# Tuning a minibinder against a protein adenylyltransferase

The starting design is an 84-residue minibinder whose three helices sit against a protein adenylyltransferase, or possibly one domain of it. Every structure and every effect on binding here is computed, not measured.

Target: MLIDELLNKKEDIYKIVEKNKGSQVKVFGSTVTGNATDQSDIDILVKFRDDATLFDLVEIKLELESLLNKRVDVVSENGLKDNEIGNSIKRSAVLI

Starting design: SKEKKLLEKRIDELFEELYDLAEEMIPVAIKKFGSEKAVEAVIEFVKKHVNIYAQGEPTIKDYLSMIEIAEDFLKQFKEIIANQ

Binder helix 1 covers target Phe55. Helix 2 runs from the target's helical Leu54, Leu57 and Val58 across to its strand residues Asp73 and Val75. Helix 3 meets target Leu54 and the loop bearing Lys81 and Asn83.

All mutations are in the binder. Each variant is built on the current lead, initially the starting design, and compared with it.

## 1. p.Tyr53Gln

Problem: Characterise the effect of p.Tyr53Gln on predicted binding.

Solution: Strongly unfavourable: predicted binding suffers greatly. Binder Tyr53, on helix 2, hydrogen-bonds to the backbone of target Lys81 and rests against Lys81, Asn83 and Ile85. The variant cannot be placed reliably on the target. Glutamine can also form hydrogen bonds, so the ring's reach and broad surface probably matter. Tyrosine stays.

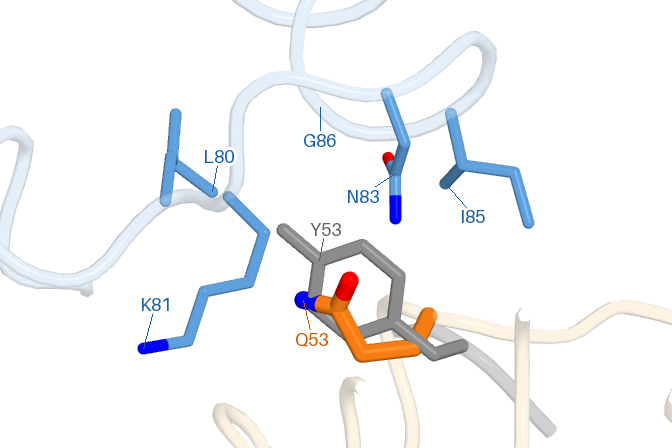
p.Tyr53Gln overlaid on the earlier pose, with the old side chain gray, the new one orange, and target Leu80, Lys81, Asn83, Ile85 and Gly86 blue. Dashes in these pictures mark polar contacts in a single prediction; a bond that most other predictions lack is treated as absent in the text.

## 2. p.Ile69Trp

Problem: Is p.Ile69Trp an upgrade over the current lead for predicted binding?

Solution: No, it is a severe predicted downgrade. Binder Ile69, on helix 3, lies against target Lys81, whereas tryptophan leaves the docking uncertain. The bulky indole may not fit beside the target loop. Isoleucine stays.

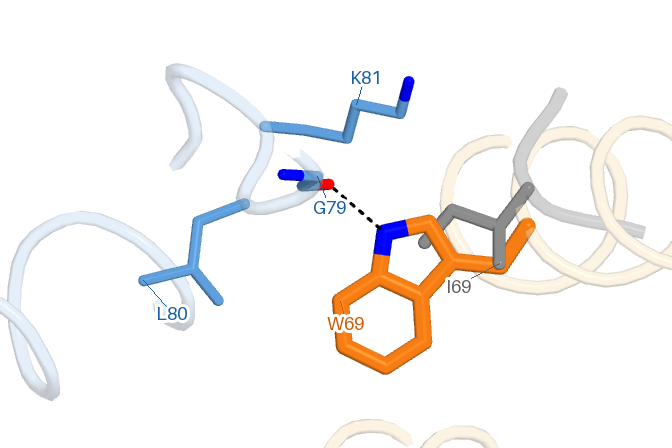
p.Ile69Trp beside target Gly79, Leu80 and Lys81.

## 3. p.Gln76Tyr

Problem: Categorise p.Gln76Tyr: is it predicted to enhance, reduce or preserve affinity?

Solution: It reduces predicted affinity and is dropped. Binder Gln76, on helix 3, touches target Leu54. A rigid ring may suit this spot less than flexible glutamine does, though the variant gives no dependable pose to confirm that.

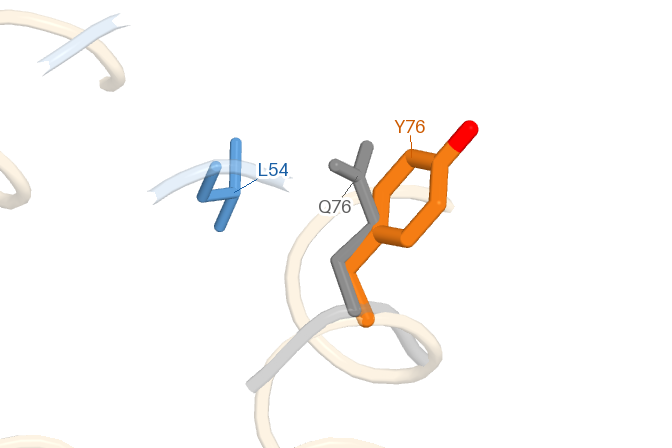
p.Gln76Tyr near target Leu54.

## 4. p.Glu44Tyr

Problem: If p.Glu44Tyr were the only difference from the current lead, would predicted binding remain the same?

Solution: No, it is predicted to fall sharply. Binder Glu44, on helix 2, forms salt bridges with target Lys61 and Arg71. With tyrosine, no convincing complex emerges. Lost charge, added bulk or both could be responsible. Glutamate stays.

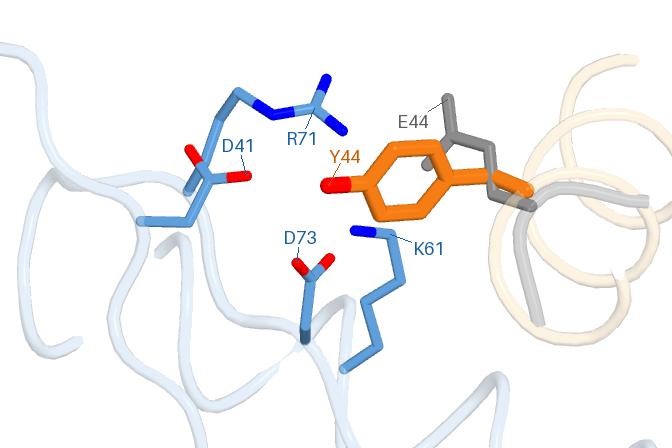
p.Glu44Tyr overlaid on the earlier pose, with target Asp41, Lys61, Arg71 and Asp73.

## 5. p.Ile69Leu + p.Phe73Arg

Problem: Does p.Ile69Leu + p.Phe73Arg improve complementarity at the modelled interface?

Solution: No, predicted binding worsens greatly, and neither mutation is kept. On binder helix 3, Ile69 meets target Lys81 and Phe73 meets target Leu54. The variant's placement is unreliable. Putting a charge beside a hydrophobic leucine is plausibly costly, but the reshaped side chain at 69 could also contribute.

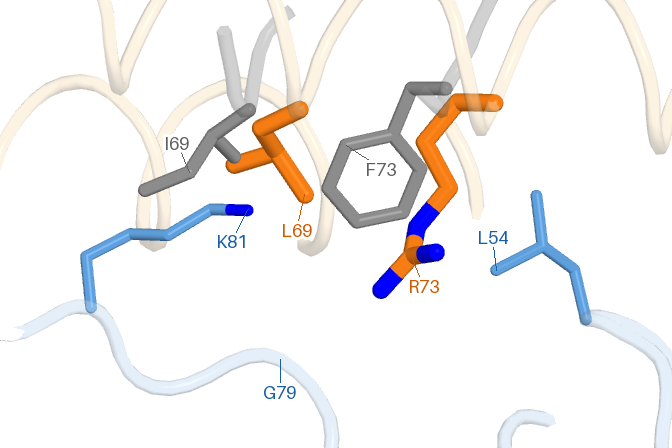
p.Ile69Leu + p.Phe73Arg with target Leu54, Gly79 and Lys81.

## 6. p.Ile80Tyr

Problem: Characterise the effect of p.Ile80Tyr on modelled binding.

Solution: Unfavourable: modelled binding suffers. Binder Ile80, late in helix 3, touches target Leu54 and Phe55. Tyrosine keeps only Phe55, and binder Phe77 also loses Leu54, suggesting that the larger ring disturbs neighbouring packing. The current lead stands.

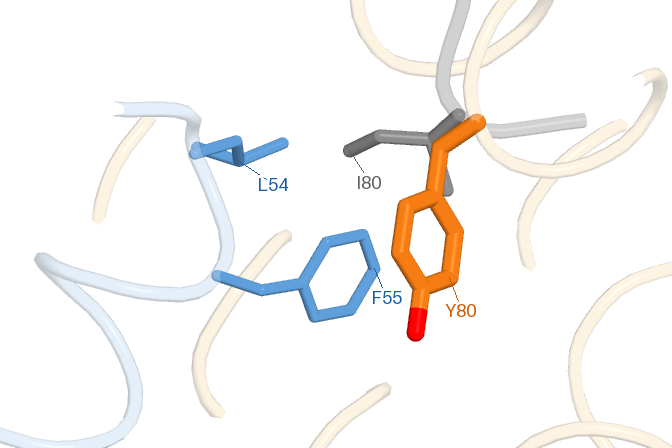
p.Ile80Tyr beside target Leu54 and Phe55.

## 7. p.Lys61Arg

Problem: Is p.Lys61Arg an upgrade for predicted binding?

Solution: No, it is computed to be a sideways move. Binder Lys61, on helix 3, leans on target Asn83, while arginine keeps the charge but only grazes that residue. Close packing here seems to matter little. Lysine stays.

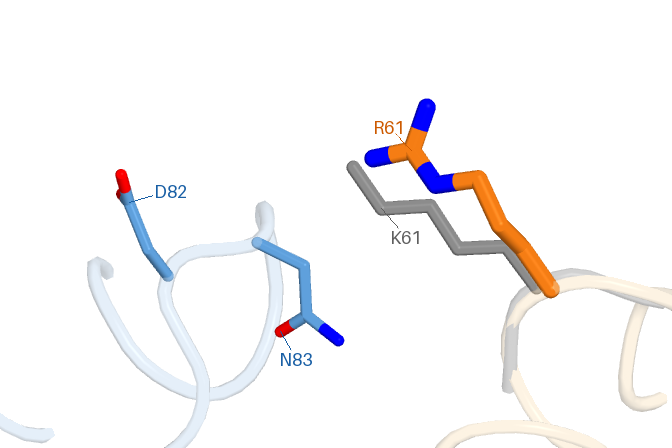
p.Lys61Arg near target Asp82 and Asn83.

## 8. p.Val42Ile + p.Ile80Ala

Problem: Categorise p.Val42Ile + p.Ile80Ala by its expected effect on affinity.

Solution: It is predicted to be strongly affinity-enhancing, and becomes the current lead. On binder helix 2, Val42 touches target Leu54, whereas the longer Ile42 reaches Phe55 and Val58. Binder Ala80 keeps target Phe55 but gives up Leu54.

Elsewhere, binder Phe33 gains target Leu62, binder Lys61 hydrogen-bonds to the backbone of target Asp82, and binder Asp62 hydrogen-bonds to target Asn83. Binder Ala41 loses target Val58. Adding bulk in one place while removing it in another may let the helices settle more closely, but neither mutation can be credited alone.

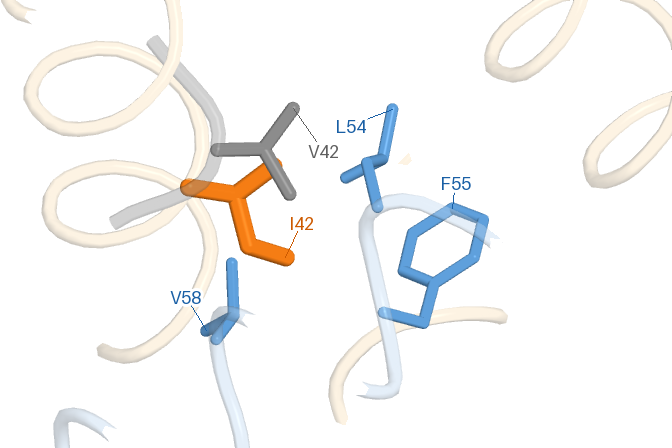
p.Val42Ile with target Leu54, Phe55 and Val58.

## 9. p.Phe77Ile

Problem: With p.Phe77Ile as the only difference, would predicted binding remain the same?

Solution: No, it is predicted to increase, making this variant the current lead. Both side chains contact target Leu54 from helix 3. Binder Met25 loses target Phe55, and binder Phe45 loses target Val74, so the contacts do not explain the gain. A smaller aliphatic group may simply fit better.

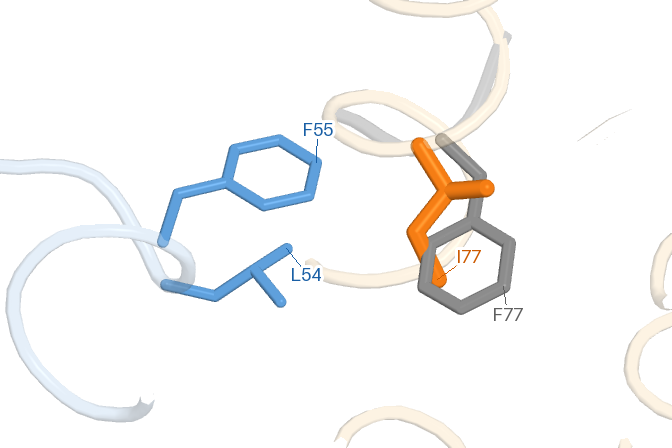
p.Phe77Ile beside target Leu54 and Phe55.

## 10. p.Lys61Tyr

Problem: Does p.Lys61Tyr improve modelled complementarity?

Solution: No, predicted binding is essentially unchanged. Binder Lys61 hydrogen-bonds to the backbone of target Asp82, while tyrosine finds no lasting partner. Like the arginine variant, this suggests a tolerant position. Lysine stays.

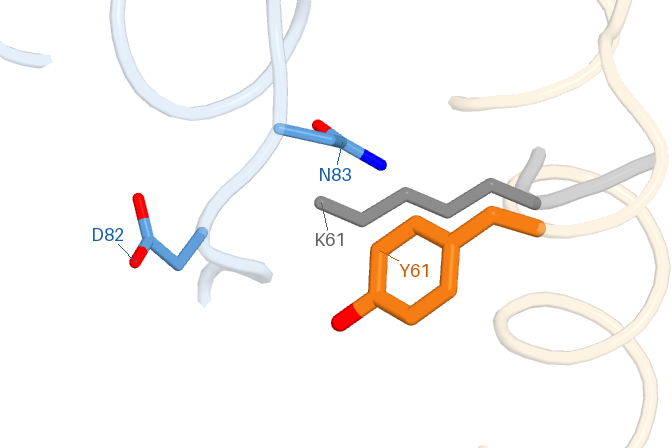
p.Lys61Tyr with target Asp82 and Asn83.

## 11. p.Phe33Met

Problem: Characterise the effect of p.Phe33Met on predicted binding.

Solution: Neutral: predicted binding hardly moves. Binder Phe33, on helix 1, spans target Phe55, Val58, Glu59 and Leu62, and methionine retains Val58 and Glu59. Meanwhile, binder Ala41 gains target Leu62 and binder Phe45 regains target Val74, perhaps compensating. Phenylalanine stays.

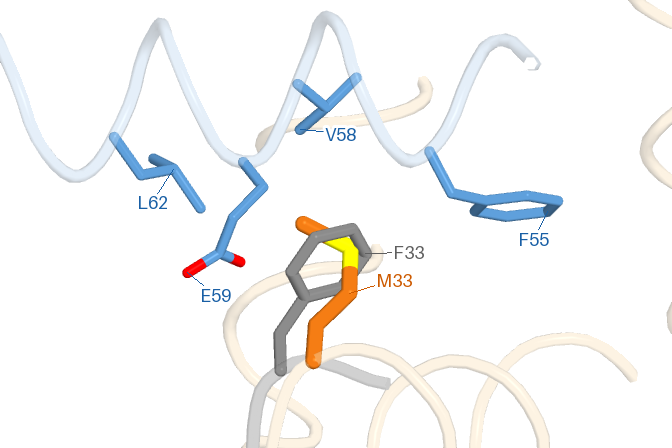
p.Phe33Met with target Phe55, Val58, Glu59 and Leu62.

## 12. p.Ala80Tyr

Problem: Is p.Ala80Tyr an upgrade over the current lead for computed binding?

Solution: No, it is a predicted downgrade. Either residue touches target Phe55, but with tyrosine, binder Lys32 loses its own contact with that ring. Binder Glu44 gains a salt bridge to target Arg71, apparently too little to compensate. Tyrosine at 80 fares worse in both backgrounds, which suggests crowding. Alanine stays.

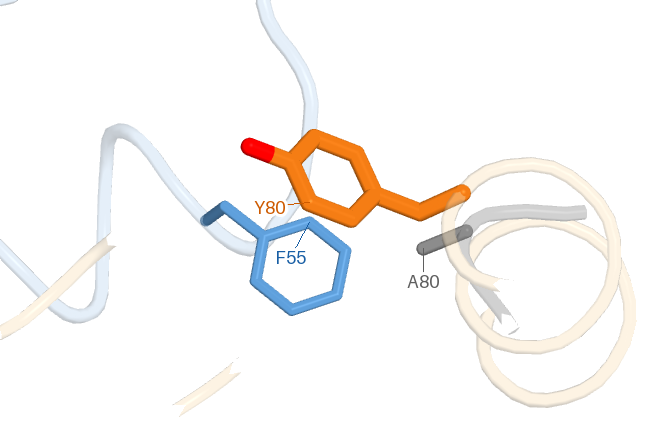
p.Ala80Tyr beside target Phe55.

## 13. p.Glu57Asn

Problem: Categorise p.Glu57Asn by its predicted effect on affinity.

Solution: It is predicted to be affinity-neutral and is not kept. Binder position 57 lies in a loop, where neither side chain steadily engages the target, so removing the charge probably has little to disturb.

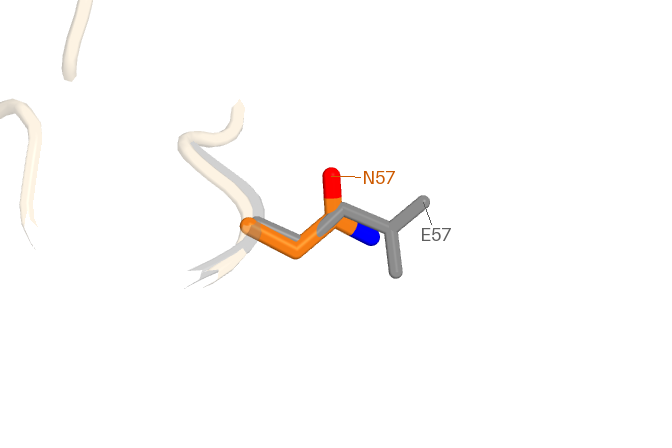
p.Glu57Asn, with no target residue close enough to draw.

## 14. p.Phe45Thr

Problem: If p.Phe45Thr were the sole change, would modelled binding remain the same?

Solution: No, modelled binding increases, and this variant becomes the current lead. Binder Phe45, on helix 2, contacts target Leu57 and Val58. Threonine keeps these and adds Leu54. Binder Ala41 gains target Lys61 and Leu62, and binder Glu44 gains a salt bridge to that same lysine.

In exchange, binder Lys48 loses a salt bridge to target Asp41, binder His49 loses a hydrogen bond to the backbone of target Val74, and binder Gln76 stops packing against target Leu54. The small, branched threonine may let helix 2 approach the target helix more closely.

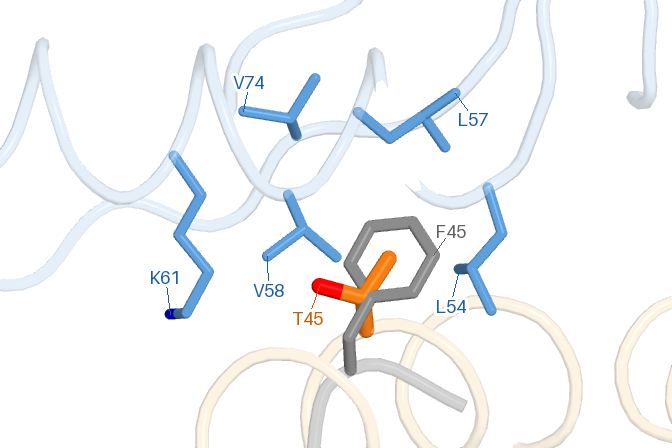
p.Phe45Thr with target Leu54, Leu57, Val58, Lys61 and Val74.

## 15. p.Glu44Met

Problem: Does p.Glu44Met improve complementarity at the predicted interface?

Solution: No, predicted binding is about the same. Binder Glu44's salt bridges to target Lys61 and Arg71 give way to glancing contact, while binder Asp62 gains a hydrogen bond to target Asn83. Charge at 44 appears dispensable in this background, so tyrosine's earlier penalty may owe more to its rigid bulk. Glutamate stays.

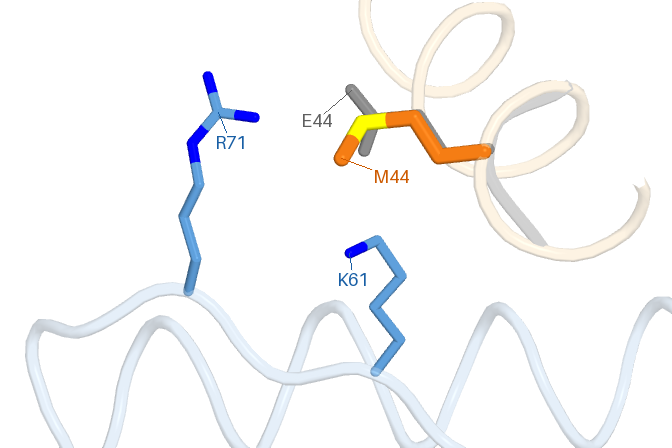
p.Glu44Met near target Lys61 and Arg71.

## 16. p.Val28Ile

Problem: Characterise the effect of p.Val28Ile on computed binding.

Solution: Neutral: computed binding is practically unaltered. Both side chains rest against target Phe55 from binder helix 1, and the extra carbon finds no new partner. Valine stays.

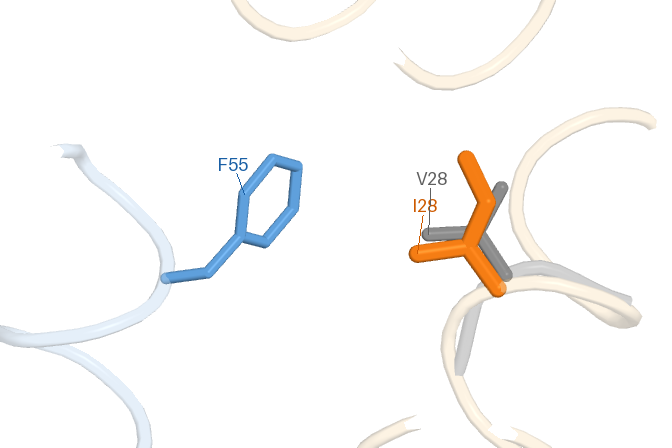
p.Val28Ile beside target Phe55.

## The resulting design and what the target wants

The best design is variant 14, carrying p.Val42Ile + p.Phe45Thr + p.Phe77Ile + p.Ile80Ala. It is predicted to bind far better than the start, with a confidently modelled interface.

Final design: SKEKKLLEKRIDELFEELYDLAEEMIPVAIKKFGSEKAVEAIIETVKKHVNIYAQGEPTIKDYLSMIEIAEDFLKQIKEAIANQ

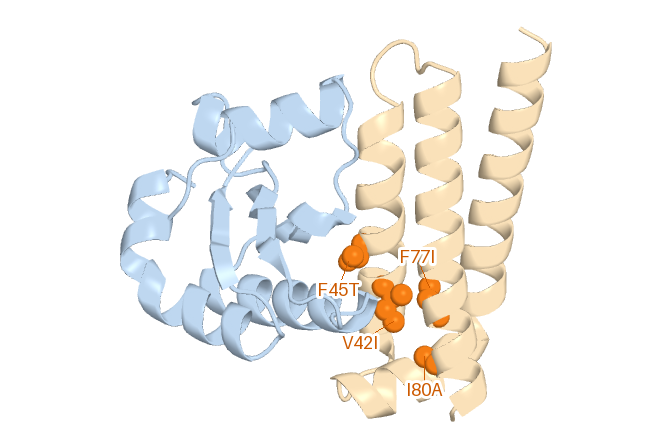
The whole final complex, with the target pale blue, the binder pale orange and side chains that differ from the start as orange spheres.

Over the target's hydrophobic Leu54, Phe55, Leu57 and Val58, the predictions favour compact binder side chains: threonine at 45, isoleucine at 77, and isoleucine at 42 paired with alanine at 80. Binder Val28, Lys32, Phe33 and Phe73 add to that cover.

At the target's Lys81 loop, they favour keeping binder Tyr53, with its ring and backbone hydrogen bond, and the modestly sized Ile69. Salt bridges from binder Lys48 to target Asp43 and Asp73, and from binder Glu68 to target Lys81, persist but go untested, as does the packing of binder His49 and Ile52 against target Val75.

Binder positions 28, 33, 57 and 61 tolerate the replacements tried, and 44 accepts flexible glutamate or methionine. The predictions argue against glutamine at 53, against leucine at 69 combined with arginine at 73, and against introducing large aromatic rings at 44, 69, 76 or 80.